Biochemist: The target is a cysteine dioxygenase family protein from an Actinomycetes bacterium: MRPLSASPILASAGMSPRRLFPAGASDFPEDRSLSLGRLTTLAQSVAGAPHLWRPLVRHAPLERWYCRLYRGTHYEVWLLGWEVEQDTDIHDHGGSSGAFCVAEGTLAEYHTDELRSGALTRTEHEAGSTRAFDGACVHNLRNEGPGIASSLHAYSPPLTTMNYYTGGRSGVLERVRTLQVDGPEPGRTELHPEPHTLGNVG

The starting binder is a nanobody: QVQLQESGGGLVQAGGSLRLSCAASGSIFSDYRTTWYRQAPGKQREWVATMKSDGSTFYASSVEGRFTLSRDNAKNTVYLQMNSLKPEDTAVYYCNLFEYYTKYWGQGTQVTVSS

Backbone model:
Amino acid sequence: MRPLSASPILASAGMSPRRLFPAGASDFPEDRSLSLGRLTTLAQSVAGAPHLWRPLVRHAPLERWYCRLYRGTHYEVWLLGWEVEQDTDIHDHGGSSGAFCVAEGTLAEYHTDELRSGALTRTEHEAGSTRAFDGACVHNLRNEGPGIASSLHAYSPPLTTMNYYTGGRSGVLERVRTLQVDGPEPGRTELHPEPHTLGNVG
Amino acid sequence: QVQLQESGGGLVQAGGSLRLSCAASGSIFSDYRTTWYRQAPGKQREWVATMKSDGSTFYASSVEGRFTLSRDNAKNTVYLQMNSLKPEDTAVYYCNLFEYYTKYWGQGTQVTVSS
């Protein structure tokens, strides 16, 4: 995921857990980390409430669009919009646990919990599908079409560092860069450009 | 390492046709996708068409019915047949190959459709 890349027009919703999940706000306390089960429920519940995200979501052709809906001390929630063939590159979450729910469209996930496993597992996630993972997860999420996709992502603790990998033909993943996720505002967070996504066109 | 070479661009009158080629050299996995993008002057890059590893294809609504992908497996080449070309199809066309670990890009080929 590339939470650091931002268009100047990105929305920042600044929602509280009470606003995001009013019926279950007591299950998402702001003063502690969330379990994988609660991360799953959070992502799934926000995705299932289109009035919270559909007016905000955008799908940008140049770079994957994203918006942070909530960030507290112990967890955060992001909304991502995917044009066809957009992906995150292969990355980890700096030790954070997470969950994502596909709100519309389909996302493919190429994933492993072990950098020397030899091959990534491909799992296809349809709308309504939720995937949870702990800090060992390394994956690439990709909208393989045929239409746009949108997804909700929750992390605990909030993202701070993300490492990026390549495996080439060997399937052994090697870290090629590290990106810091700075600030709560997505519009000024450094975008992780994909250096080989599209040559000299911006 | 995979290298991609696009070809087939040029100048054509509206209503005409061109066939773009994306030739891949080097070793590639059997499970890969080939995608065409285009970028017109002053516009953002847009997705045009994708061929999946199983040979199935899908297209952006702006080109569906006019553009057709095909593949020659012996040459590791994907073709984009562009028919009924319109001035709004004028752009640099880029080929992308995705093997689930790595993305590869060509340098692009210019297509210009005159009125």

Where do they meet?

Structural biologist: On target strands bearing Tyr110 and Arg142, and on surrounding loops with hydrophobic Ile90 and Leu120 and acidic Glu85, Asp87, Asp89 and Glu144. Numbering is sequential along each chain, not an antibody scheme. All structures and binding effects here come from computation rather than measurement.

Biochemist: Round one is Glu99→Asp + Tyr101→Trp, in the nanobody's CDR3. What do the old residues touch?

Structural biologist: Glu99 grazes target Arg169. Tyr101 rests against target Ile90, Leu120 and Gly171, hydrogen-bonding to the Gly118 and Leu120 backbone. Predicted binding is stronger, so this becomes the running best. Trp101 gives up those bonds but spreads across target Gly118, Ala119, Leu120, Gly167, Gly168 and Leu173, while Asp99 has no lasting partner. Broader burial may help, though neither mutation is tested alone.

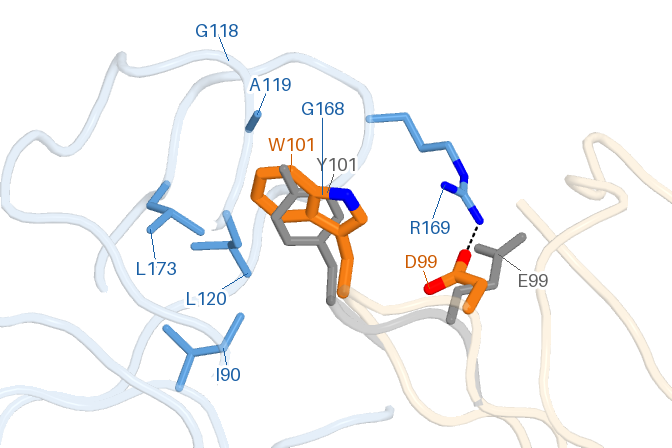
Tyr101→Trp + Glu99→Asp near target Leu120, Arg169 and Leu173, with old side chains gray, new ones orange and target residues blue. In every panel, a dashed line is a polar contact in that particular model; the text goes by what most predictions agree on, which may be fewer bonds.

Biochemist: Round two tries Phe29→Val + Asp99→Glu?

Structural biologist: Phe29, in CDR1, leans on target Arg169; Asp99 is unengaged. Computed binding goes down. The nanobody shifts and Val29 loses the contact, although Glu99 forms a salt bridge with Arg169. That bridge apparently cannot offset the losses.

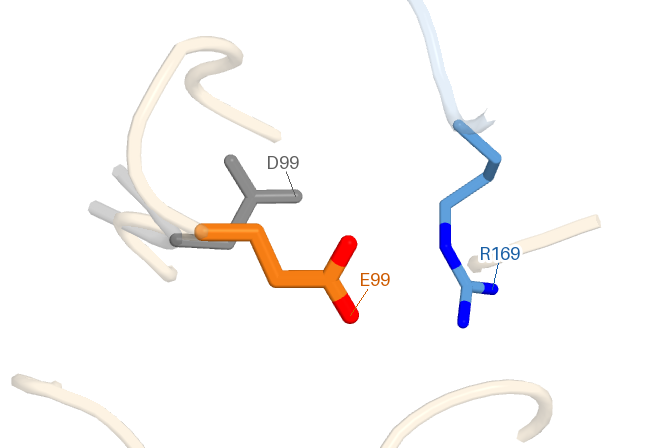
Asp99→Glu beside target Arg169.

Biochemist: What about Phe98→Gly + Tyr100→Asp?

Structural biologist: Both CDR3 rings lie against target Tyr110, and Phe98 also meets Arg142. The mutant is predicted to bind far worse, with no reliable placement on the target. Stripping away both rings probably leaves Tyr110 uncovered.

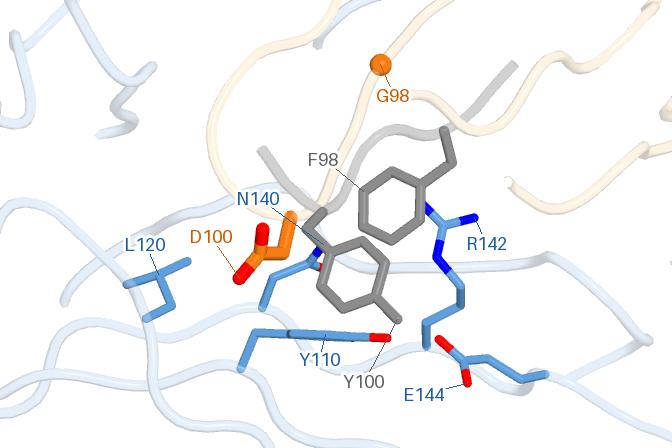
Phe98→Gly + Tyr100→Asp near target Tyr110 and Arg142.

Biochemist: And Phe98→Trp + Lys103→Arg?

Structural biologist: Phe98 covers target Tyr110 and Arg142, while Lys103, also in CDR3, makes salt bridges with target Asp87 and Asp89. Predicted binding is much weaker, and no trustworthy complex emerges. Aromaticity and charge are preserved, so size or shape may matter at either position.

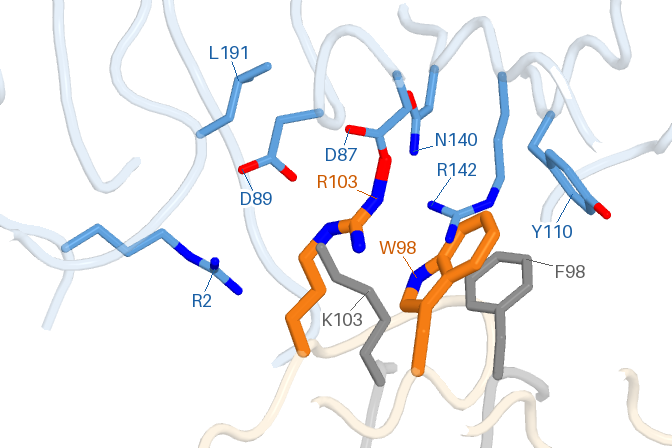
Phe98→Trp + Lys103→Arg among target Asp87, Asp89, Tyr110 and Arg142.

Biochemist: Round five is Phe29→Val + Trp101→Gly.

Structural biologist: Phe29 touches target Arg169, and Trp101 spans the patch around Leu120. The pair is predicted to weaken binding. In a shifted pose, Val29 has no stable contact and Gly101 offers only a backbone hydrogen bond to target Asn140. Lost aromatic surface is a likely cost.

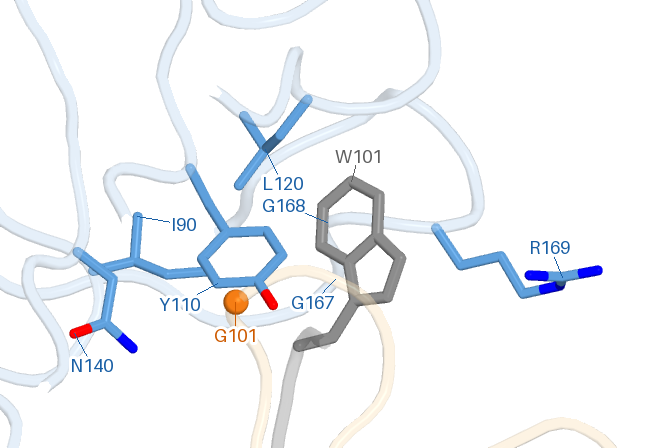
Trp101→Gly near target Leu120, Asn140 and Gly167.

Biochemist: How does Tyr100→Arg + Lys103→Asn fare?

Structural biologist: Tyr100 sits on target Tyr110, and Lys103 pairs with Asp87 and Asp89. Computed binding drops sharply, leaving the arrangement uncertain. Neutral asparagine cannot form salt bridges, and arginine may be unwelcome near target Arg122 and Arg142.

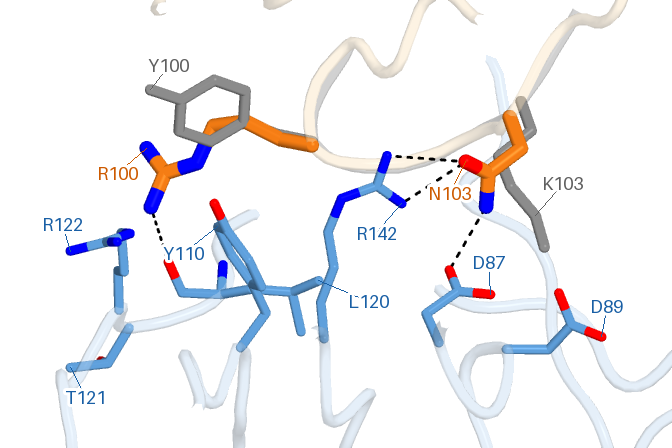
Tyr100→Arg + Lys103→Asn near target Asp87, Asp89, Tyr110 and Arg122.

Biochemist: What happens in CDR1 with Phe29→Leu + Arg33→Tyr?

Structural biologist: Phe29 contacts target Arg169. Arg33 forms salt bridges with target Glu85 and Glu144, despite nearby Arg142. This design is predicted to bind much worse. Leu29 finds no steady partner; Tyr33 still touches and hydrogen-bonds to Glu144, but the salt bridges are gone. Those glutamates probably need a positive charge.

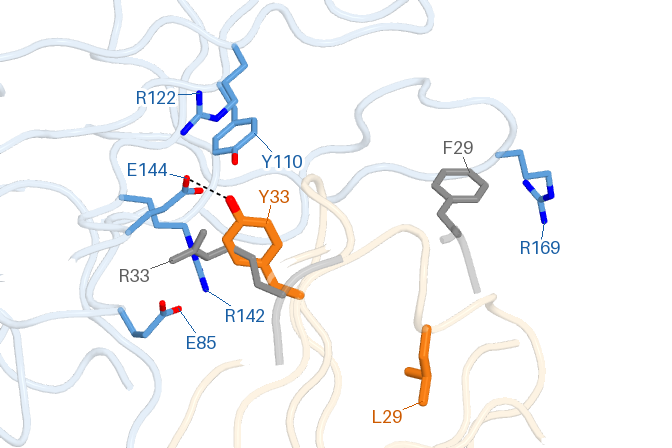
Phe29→Leu + Arg33→Tyr with target Glu85, Glu144 and Arg169.

Biochemist: Round eight brings Phe58→Trp + Phe98→Asp.

Structural biologist: Phe58, in CDR2, nestles against target Val84, Gly145 and Pro146; Phe98 lies on Tyr110 and Arg142. Predicted binding is far weaker. The nanobody moves, and Trp58 only skims Val84. Asp98 gains a salt bridge to Arg142 but approaches the like-charged target Asp87. Charge pairing seems a poor substitute for the packing lost at both positions.

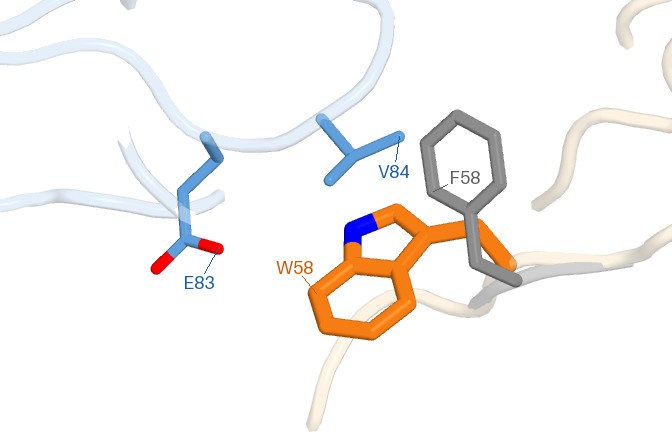
Phe58→Trp beside target Glu83 and Val84, with the old binder laid onto the new pose.

Biochemist: What of Trp101→Asn + Lys103→Arg?

Structural biologist: Trp101 covers the target's Leu120 patch, and Lys103 engages Asp87 and Asp89. Computed binding goes down steeply. The pose changes, and Arg103 keeps the salt bridges but sits close to positive target Arg142. Asn101 reaches only Ile90, so lost coverage plausibly contributes.

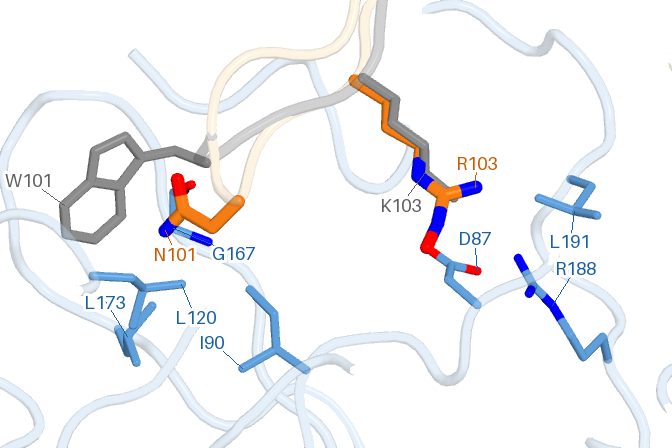
Trp101→Asn + Lys103→Arg near target Asp87, Ile90 and Leu120.

Biochemist: Round ten is Asp99→Glu + Trp101→His.

Structural biologist: Asp99 has no regular partner, while Trp101 reaches from target Leu120 to Leu173. The mutant is predicted to bind worse. Glu99 is unengaged this time, His101 retains only Leu120, and the shifted nanobody loses Tyr100's contact with target Tyr110 and Phe29's with Arg169. The smaller ring probably fills the patch poorly.

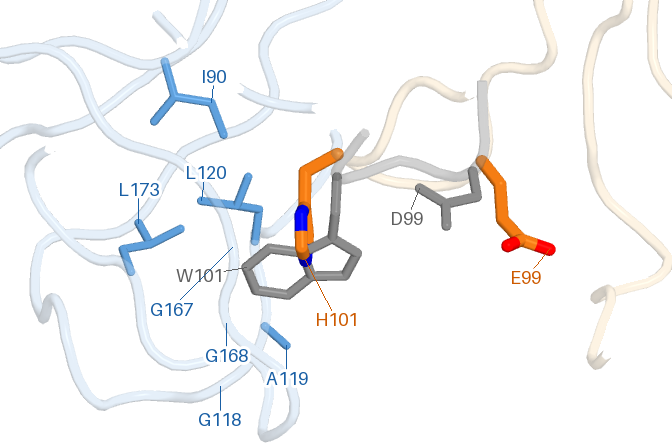
Asp99→Glu + Trp101→His near target Leu120 and Leu173.

Biochemist: And Asp99→Asn + Trp101→Phe?

Structural biologist: Again, Asp99 is free and Trp101 lies across the target's Leu120 patch. These mutations are predicted to weaken binding greatly. Asn99 makes no lasting contact, and Phe29 leaves target Arg169. Yet Phe101 meets target Leu120, Gly167, Gly171 and Leu173, and its backbone hydrogen-bonds to Thr166. The contacts don't explain so large a drop.

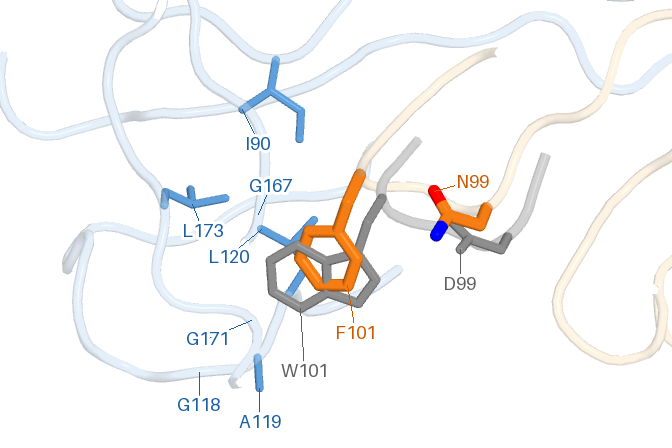
Asp99→Asn + Trp101→Phe near target Leu120, Gly167, Gly171 and Leu173.

Biochemist: What does Phe29→Ile + Arg33→Tyr do?

Structural biologist: Phe29 rests on target Arg169, and Arg33 bridges Glu85 and Glu144. Predicted binding is much weaker, with no credible docking. Tyr33 is common to this round and round seven, which points toward the missing charge, although Phe29 changes both times.

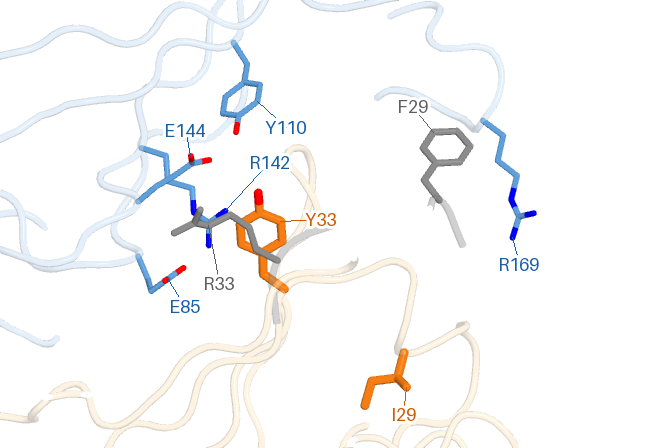
Phe29→Ile + Arg33→Tyr near target Glu85, Glu144 and Arg169.

Biochemist: Round thirteen is Thr50→Gly + Phe98→Tyr.

Structural biologist: Thr50, in CDR2, touches and hydrogen-bonds to target Glu85; Phe98 sits against Tyr110 and Arg142. Computed binding falls a long way, and the placement is unresolved. Glycine cannot supply threonine's hydroxyl, and tyrosine's may not fit at 98; either could be responsible.

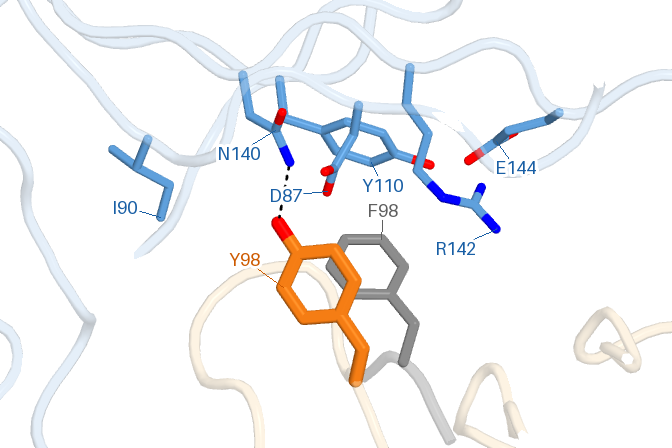
Phe98→Tyr near target Tyr110, Asn140 and Arg142.

Biochemist: How about Trp101→Tyr + Thr102→Asp?

Structural biologist: Trp101 occupies the target's Leu120 patch, and its CDR3 neighbor Thr102 just brushes target Thr166. The design is predicted to bind better and becomes the running best. In a shifted pose, Tyr101 regains its hydrogen bonds to the target's Gly118 and Leu120 backbone while contacting Ile90, Leu120, Gly167 and Leu173. Asp102 hydrogen-bonds to target Thr166 and the backbone of Gly167 and Gly168. Tyr100 adds bonds to the target's Leu120 and Arg122 backbone, though Phe29 leaves Arg169. This network probably explains the gain, but neither mutation can claim it alone.

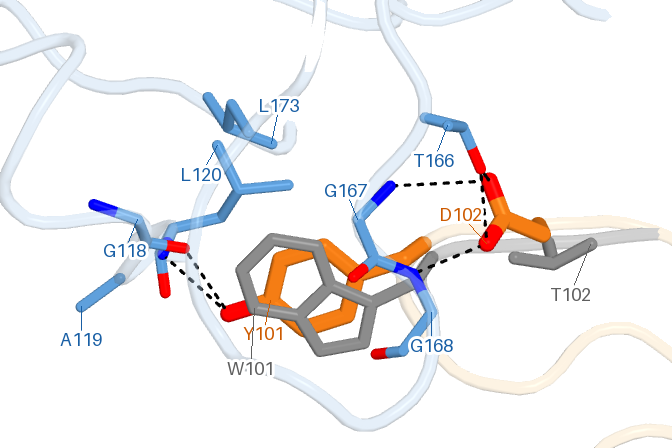
Trp101→Tyr + Thr102→Asp with target Gly118, Leu120, Thr166, Gly167 and Gly168.

Biochemist: And Thr50→His + Tyr100→Glu?

Structural biologist: Thr50 bonds to target Glu85. Tyr100 now lies against target Tyr110, Leu120 and Arg122, with those backbone bonds. The pair is predicted to weaken binding severely, and no dependable pose results. Glutamate lacks the ring's flat surface, and histidine may crowd Glu85.

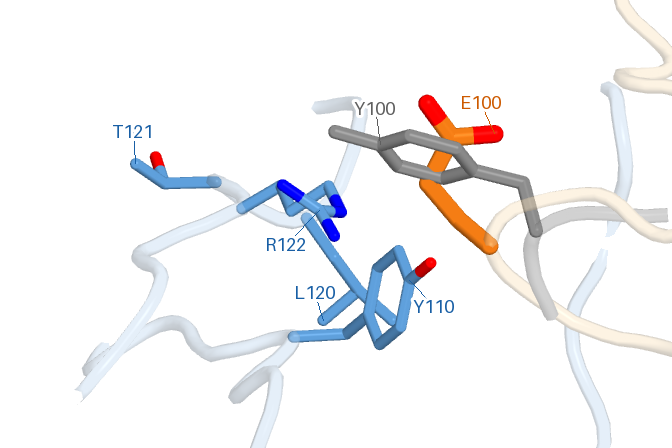
Tyr100→Glu near target Tyr110, Leu120 and Arg122.

Biochemist: Which design is best overall?

Structural biologist: Round fourteen's, predicted to bind far better than the start, with a confidently modelled interface. Tyr101 is restored, so the net change is Glu99→Asp + Thr102→Asp.

Its sequence is: QVQLQESGGGLVQAGGSLRLSCAASGSIFSDYRTTWYRQAPGKQREWVATMKSDGSTFYASSVEGRFTLSRDNAKNTVYLQMNSLKPEDTAVYYCNLFDYYDKYWGQGTQVTVSS

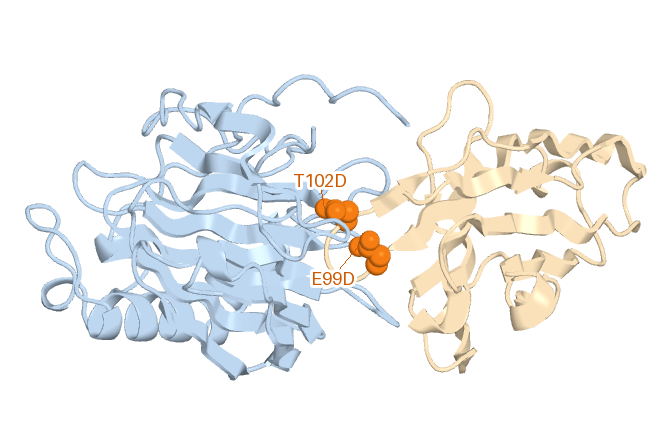
The final complex, target pale blue and binder pale orange, with side chains that differ from the start as orange spheres.

Biochemist: So what does this target want?

Structural biologist: The predictions favor an aromatic CDR3: Phe98 and Tyr100 over target Tyr110, and tyrosine or tryptophan at 101 against target Leu120 and Leu173. Alongside Tyr101, they favor Asp102, whose carboxylate suits the target's Thr166 hydroxyl and neighboring backbone. Asp99 stays, though without a steady contact.

The target's acids call for positive partners: Arg33 for Glu85 and Glu144, and Lys103 for Asp87 and Asp89. In CDR2, Thr50 offers Glu85 a small hydrogen-bonding side chain, and Phe58 covers target Val84 and Pro146.

The predictions argue against small residues at 101, charges at 98 or 100, and losing the charge at 33 or 103. Even conservative swaps, such as Phe98→Tyr, Trp101→Phe and Lys103→Arg, appear only in designs with much weaker predicted binding. Because every round pairs mutations, each single-position preference remains an inference.